# Minibinder replacements against a ComEA family DNA-binding protein

The target is a ComEA family DNA-binding protein from Moraxellaceae.

Target sequence: MPAQAQVCTPTLTPEQAFLAVTNLTGTNGGSTKSSANDLANLPKVININTASEAELTQLDGIGAKKAQQIILYRQMIAPFATADDLANVKGIGKATVDKNRHRITTQ

Starting binder: MRRLRMMKNFFENQDFKRMEDFLRFVRNFEREARGDPEVSLKHRRRVEDFRRRLERVRDDERKFDKAIREFLKIMEDILA

Co-folded model of the target and the binder:
């Protein structure tokens, strides 16, 4: 069963996170100056309340361990209300939040 | 018990900065303990009583560090 059924097992290593990133490279911003900047495409952002571990590792300074801590925090404490709440996660400081703020949403 | 042990491990590694986050964690732990058949009624009530006490003192920052240590001991006893 070669599965396309989200066979992405947990992305436990940087290399698996890297493969997931190449599948999703459009989220990092090499970015495309979207040609029209219309509403449907405006934010190329990662929702830190719903993102997978692989998506979270695309954030600067966020590796697999920190991505796992983000997921644990939102599961075991509460969903993030703002991007600033990400700094409440162990190992993530305000500097890391600030450099990623332009591509984080909490919806 | 595995879920509760994961929660304890997260707690030990989390540096809680806000009483609100700690209280939310305690409420979540209480909910998981109530749903876990291996957790005795005595332990479920101990968590419930702790959560209620924490709610009453949630605005007293002087009690935050002590409350963290007390809850860690409660989880250790449940998972022992």
């Amino acid at each position: 069963m070669p599965a396309q059924a989200q066979v992405c097992t947990p992305t436990l290593t940087p290399e698996q996170a890297f493969l997931a990133v190449t599948n999703l490279t459009g989220t990092n911003g090499g970015s495309t100056k979207s040609s029209a900047n219309d509403l449907a495409n405006l934010p190329k952002v990662i929702n830190i309340n719903t993102a997978s571990e692989a998506e979270l590792t695309q954030l600067d300074g966020i590796g697999a361990k920190k991505a796992q801590q983000i997921i644990l925090y939102r599961q075991m404490i509460a969903p993030f209300a703002t991007a600033d709440d990400l700094a409440n996660v162990k190992g993530i400081g305000k500097a890391t939040v600030d450099k990623n703020r332009h591509r984080i949403t909490t919806q | 018990m595995r879920r509760l042990r994961m929660m304890k491990n997260f707690f030990e590694n989390q540096d809680f900065k806000r009483m609100e986050d700690f209280l939310r964690f305690v409420r979540n732990f209480e909910r998981e303990a109530r749903g876990d058949p291996e957790v005795s009624l005595k332990h479920r009530r101990r968590v419930e009583d702790f959560r209620r006490r924490l709610e009453r003192v949630r605005d007293d920052e002087r009690k935050f560090d002590k409350a963290i240590r007390e809850f860690l001991k409660i989880m250790e006893d449940i998972l022992a």

All structures and binding outcomes here are predicted from modelled interfaces, not measured.

## Step 1: R18F and N28R

What R18F and N28R produce is weaker predicted binding. In the starting binder, loop residue R18 only grazes target Y73, D85 and N88, while N28 on helix 2 hydrogen-bonds to the backbone of target M76 and I77. The variant has no reliable bound position. Arginine may be too long to reproduce the short amide's bonds.

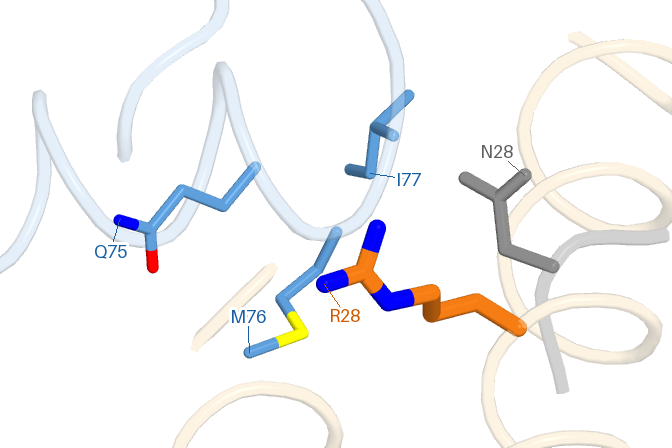
N28R beside target Q75, M76 and I77, with the old side chain gray, the new one orange and target residues blue. Each close-up shows one of several predicted models, with close polar atoms joined by dashes; the description keeps to bonds found in a majority of the models.

## Step 2: F10S, D21H and R24Y

The F10S, D21H and R24Y variant is predicted to associate far less readily than the running best, still the starting design. Binder F10 on helix 1 nestles against target L72, Y73, M76 and I77. Binder D21 hydrogen-bonds to target Y73 and, like binder R24, touches I77. The variant cannot be placed confidently, plausibly because serine supplies little of the ring's nonpolar surface.

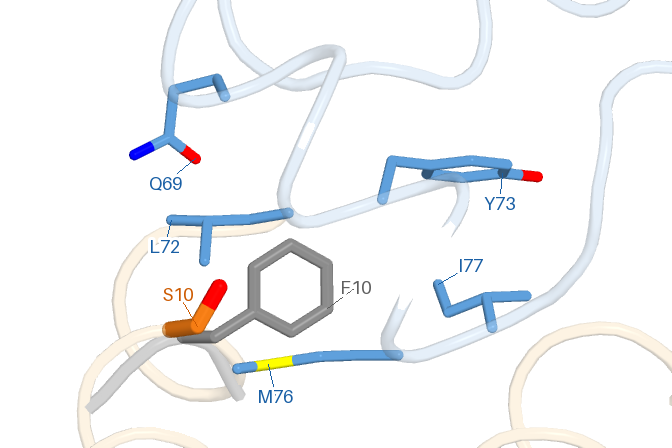
F10S, overlaid on the earlier pose, near target L72, Y73, M76 and I77.

## Step 3: R3L, R18E and N28Y

With R3L, R18E and N28Y, the binder is expected to hold the target much more loosely. Binder R3 only brushes target Q75 and M76, and binder R18 is similarly peripheral. No convincing complex emerges. Losing N28's hydrogen bonds could contribute, as could putting a negative charge near target D85.

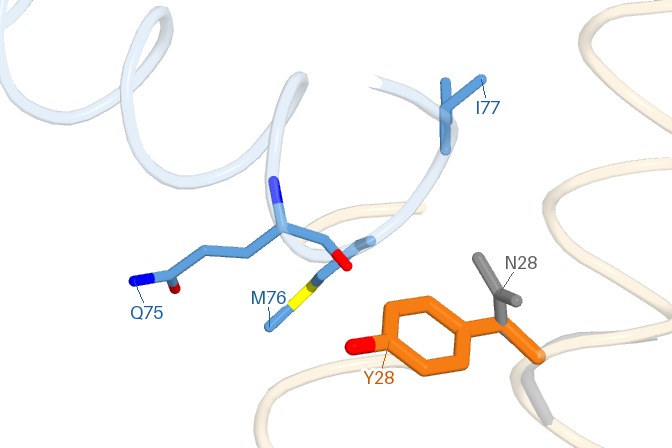
N28Y, overlaid on the earlier pose, near target Q75, M76 and I77.

## Step 4: K17F and F25M

Upon replacements K17F and F25M, the complex is predicted to form less readily. Binder loop residue K17 hydrogen-bonds to the backbone of target A87, and F25 on binder helix 2 rests against target M76. Phenylalanine cannot donate lysine's bond, and methionine lacks a flat packing face, though the new arrangement is uncertain.

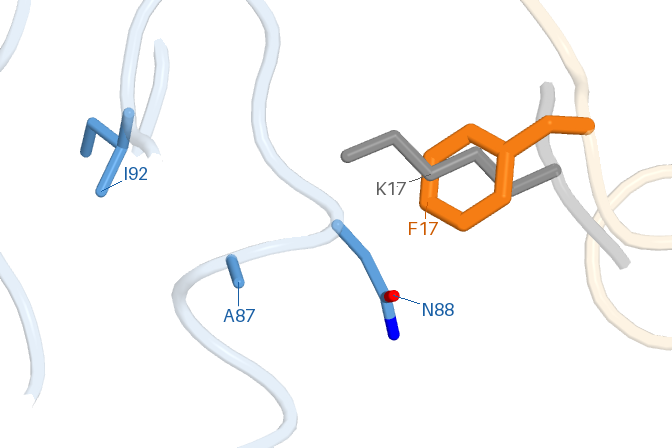
K17F beside target A87, N88 and I92.

## Step 5: N13D, D21L and F25S

N13D, D21L and F25S make a far looser predicted binder than the running best. Binder N13 scarcely reaches target K90, so the likelier costs are D21's hydrogen bond to target Y73 and F25's cover over target M76. Without a dependable pose, this remains an inference.

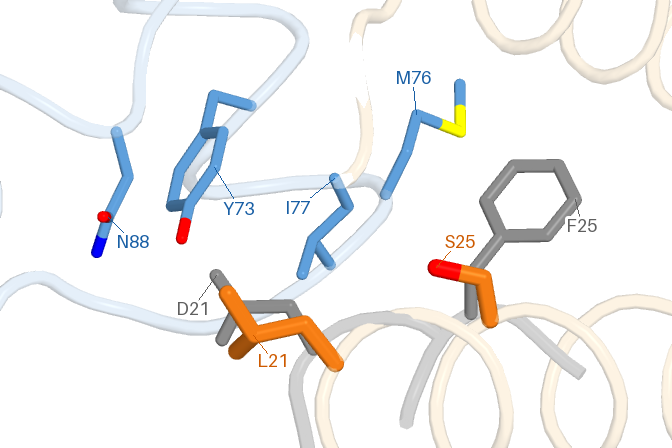
D21L and F25S beside target Y73, M76, I77 and N88.

## Step 6: M6K

What M6K produces is tighter predicted binding. On binder helix 1, both methionine and lysine lie against target M76. Lysine's long hydrocarbon stem may preserve the packing while its charged tip reaches water, but the unchanged contact does not explain the gain. M6K is carried forward.

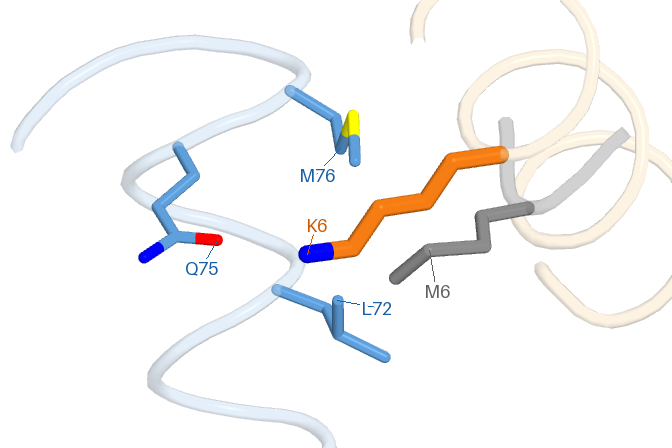
M6K beside target L72, Q75 and M76.

## Step 7: R18L, R24Y and F25M

The R18L, R24Y and F25M variant is expected to associate much less readily than the running best. There, binder R18, R24 and F25 lean on target N88, I77 and M76, respectively. The variant finds no clear placement, suggesting that generally hydrophobic side chains are not enough without the appropriate shapes.

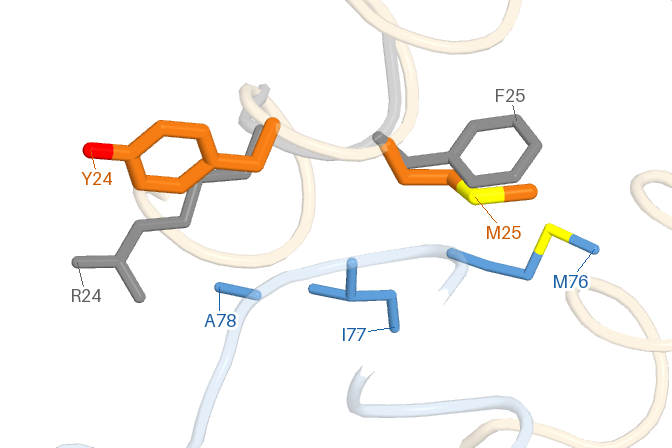
R24Y and F25M beside target M76, I77 and A78.

## Step 8: Q14H and R44K

Given Q14H and R44K, the binder is predicted to grip the target more tightly. In the binder's loop, Q14 hydrogen-bonds to the backbone of target N88, whereas H14 settles against target Y73 and I77. Neither residue at binder position 44, on helix 3, makes lasting contact. The new ring's packing is therefore the likelier cause, though it is not tested alone. Both replacements join the running best.

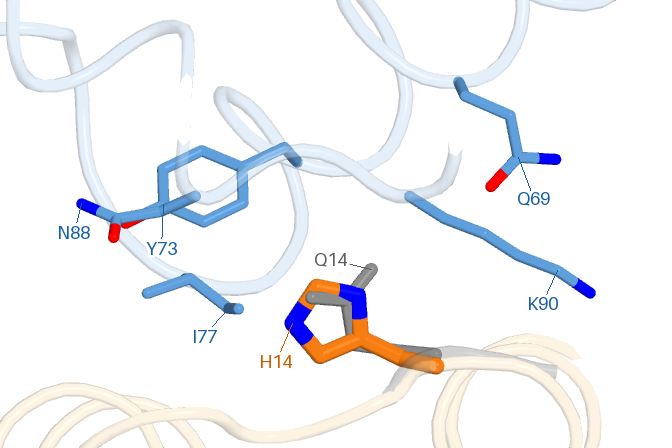
Q14H with target Y73, I77 and N88 among the surrounding residues.

## Step 9: E32V

Upon E32V, the modelled complex forms less readily. Neither side chain at this position on binder helix 2 steadily touches the target, so contacts offer no explanation. Valine's poorer fit to helices is one possibility.

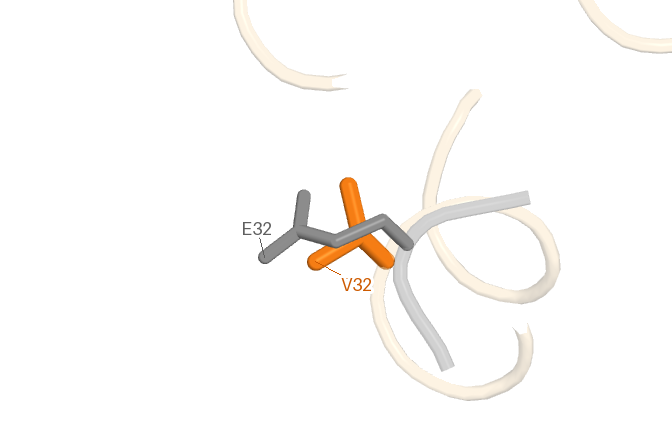
E32V, with no target residue close enough to draw.

## Step 10: D15E and R18N

D15E and R18N are predicted to make the binder far looser than the running best. Binder R18 now forms a salt bridge with target D85 and lies against N88. The shorter, neutral asparagine does neither, and binder position 15 stays out of steady contact.

The effects spread: binder K6 leaves target M76, and binder D21 and N28 lose their contacts with target I77. New packing by binder K17, R24 and F25 apparently does not compensate.

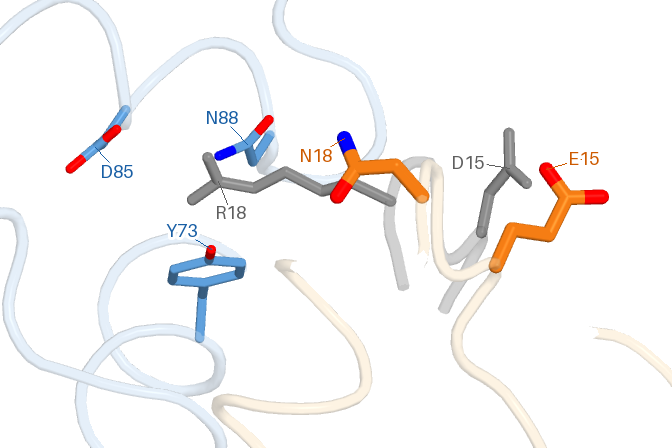
R18N and D15E with target Y73, D85 and N88.

## Step 11: F10M

What F10M produces is much weaker predicted binding. The binder loses the ring that spans target L72, Y73, M76 and I77, and no trustworthy pose remains. Because methionine is also nonpolar, this single replacement suggests that the site depends on phenylalanine's flat, rigid shape.

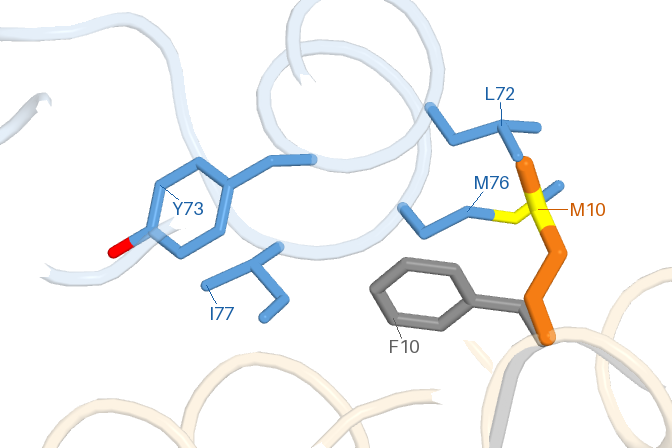
F10M, overlaid on the earlier pose, near target L72, Y73, M76 and I77.

## Step 12: R18N and F22L

The R18N and F22L variant is computed to associate far less readily than the running best. Binder N18 again loses hold of target D85 and N88, while binder position 22 has no lasting contact either way. Nearby packing shifts, with binder F16 and D21 leaving target I77 and binder F25 reaching it. Two large losses sharing R18N point to the salt bridge, although neither isolates it.

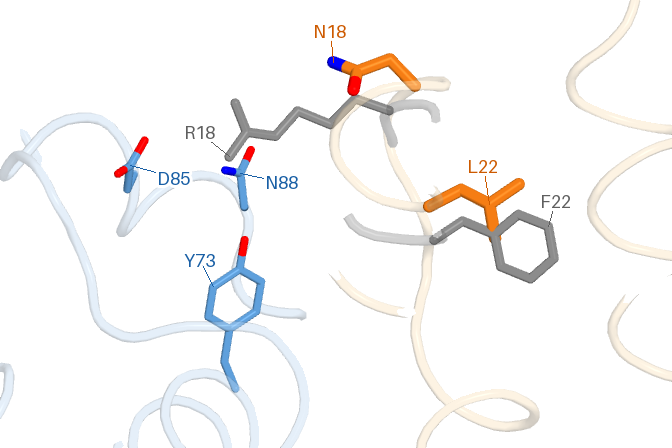
R18N and F22L with target Y73, D85 and N88.

## Step 13: F10E, F16E and R18K

With F10E, F16E and R18K, predicted binding is much looser. Binder F10 and loop residue F16 both cover target I77, where glutamates would probably be costly to bury. Lysine keeps R18's charge, but the pose is too uncertain to tell whether it reaches target D85.

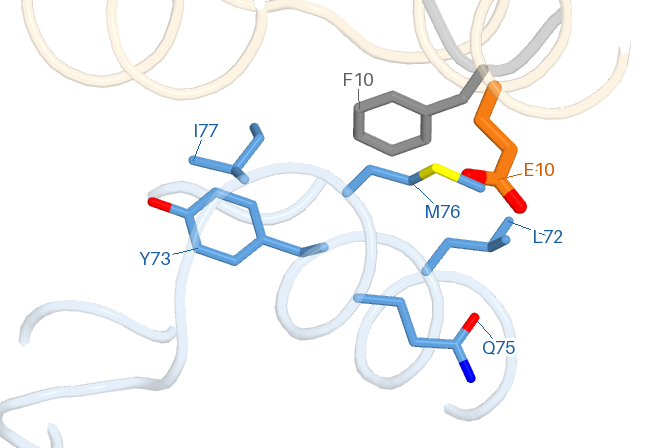
F10E, overlaid on the earlier pose, near target L72, Y73, M76 and I77.

## Step 14: F10W, F16L and R18Y

Upon F10W, F16L and R18Y, the complex is expected to form far less readily. Its geometry is unresolved. Tryptophan may be too bulky for the target patch around L72 and Y73, leucine may cover target I77 less well, and tyrosine cannot form a salt bridge with target D85.

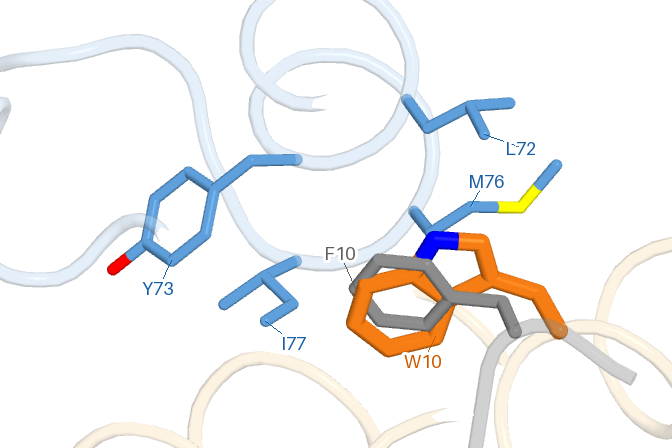
F10W beside target L72, Y73, M76 and I77.

## Step 15: R24E, F25D and N28F

R24E, F25D and N28F yield a much looser predicted binder than the running best. On binder helix 2, acids replace the side chains lying on target I77 and M76, and phenylalanine removes the amide that bonds to their backbone. Any of these could account for the lack of a settled pose.

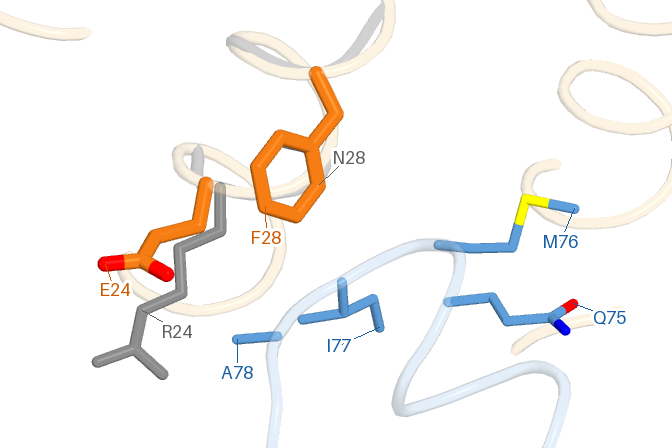
N28F and R24E, overlaid on the earlier pose, near target M76, I77 and A78.

## Step 16: F10K and N13W

What F10K and N13W produce is far weaker computed binding. The variant has no reliable placement, perhaps because lysine brings charge to the nonpolar patch that binder F10 covers. Binder N13 now hydrogen-bonds to target K90 through its own backbone, so tryptophan could in principle keep that bond.

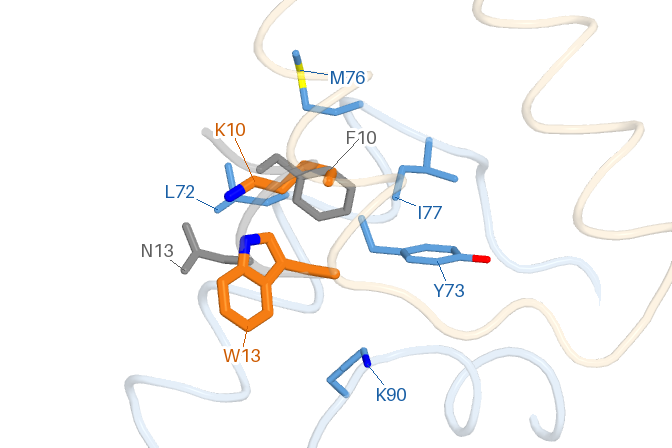
F10K and N13W beside target L72, Y73, M76, I77 and K90.

## Step 17: R24K and F25Q

The R24K and F25Q variant is predicted to associate much less readily than the running best. Lysine is a mild change beside target I77, whereas polar glutamine removes the binder's ring from target M76. F25Q seems the likelier cause, but there is no firm pose to support this.

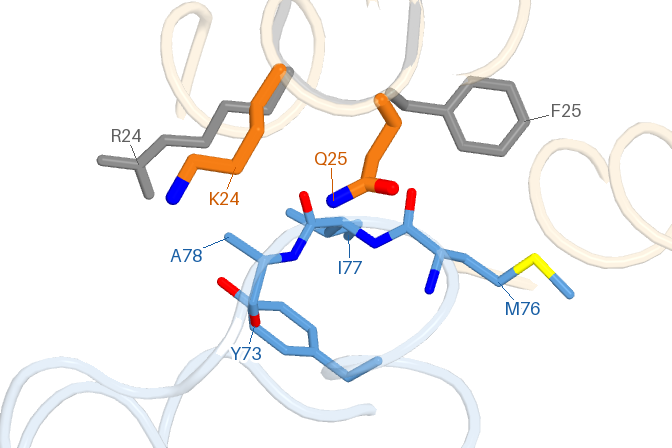
R24K and F25Q, overlaid on the earlier pose, near target Y73, M76, I77 and A78.

## Step 18: E20R, R24L and A67F

With E20R, R24L and A67F, the binder is expected to hold the target more tightly. Binder L24 sits against target I77 as R24 does, and its nonpolar branches may suit isoleucine better. Binder positions 20 (helix 2) and 67 (helix 4) make no steady contact before or after, but could act indirectly. All three replacements are carried forward.

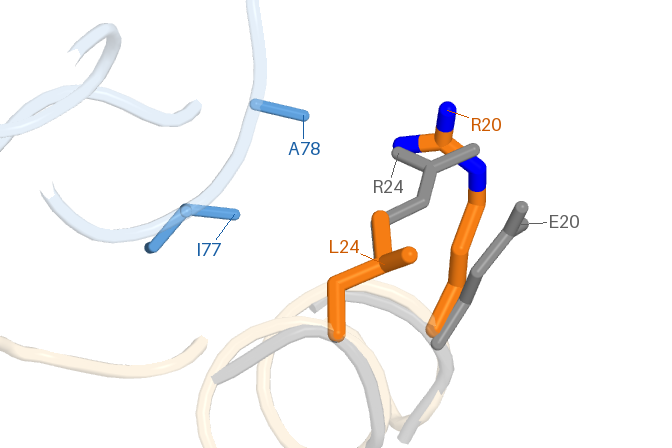
R24L and E20R with target I77 and A78.

## Step 19: K17V

K17V is predicted to make the binder far looser than the running best. Binder K17 now hydrogen-bonds to the backbone of both target A87 and I92. Short, nonpolar valine makes no lasting contact, and binder R18 also slips off target N88, suggesting that lysine anchors the loop.

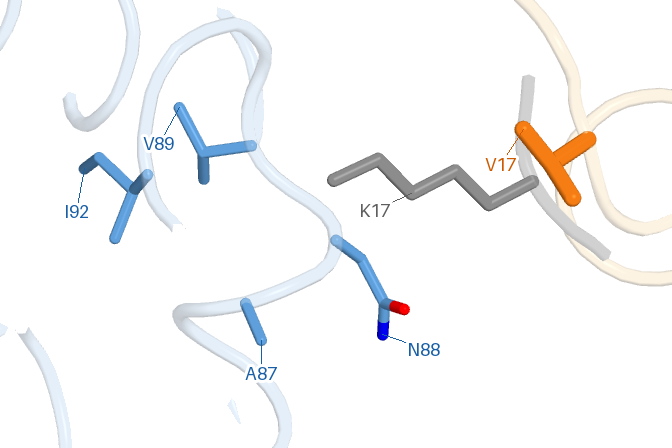
K17V beside target A87, N88, V89 and I92.

## The design with M6K, Q14H, E20R, R24L, R44K and A67F

The overall best comes from step 18. It has a confidently modelled interface and is predicted to bind far better than the starting design.

Final binder: MRRLRKMKNFFENHDFKRMRDFLLFVRNFEREARGDPEVSLKHKRRVEDFRRRLERVRDDERKFDKFIREFLKIMEDILA

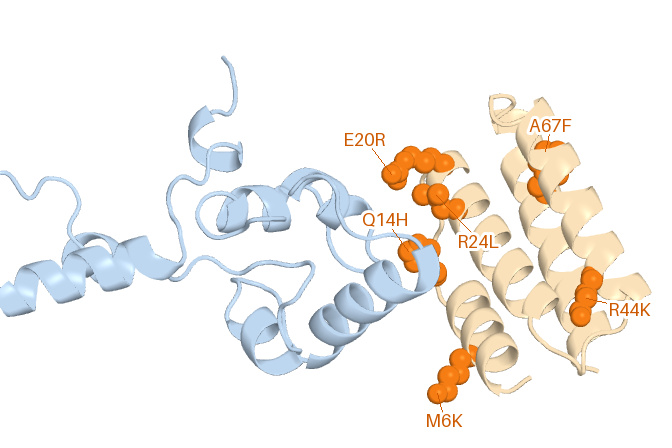
The whole final complex, with the target pale blue, the binder pale orange and side chains that differ from the start as orange spheres.

## What this target wants from a binder

The predictions favor close-fitting cover over target L72, Y73, M76 and I77. Binder F10 spans this patch, and even methionine substitutes poorly. Around it, binder R3, M7 and F25 meet target M76, while binder H14, F16 and L24 meet target I77. Histidine at 14 and leucine at 24 appear favorable, though each arrives with other replacements. Binder K6 helps when introduced alone, yet is not among the final contacts.

They also favor specific polar anchors: binder K17 reaching the backbone of target A87 and I92, binder R18 pairing with target D85, binder D21 bonding to target Y73, and binder N28 bonding to the backbone of target M76 and I77. The backbone of binder N13 adds a bond to target K90. Of these, only K17 is tested alone.

The predictions argue against replacing binder F10, putting polar or acidic side chains at binder positions 16 and 25, adding bulk at 28, or giving up the long, positively charged side chains at 17 and 18.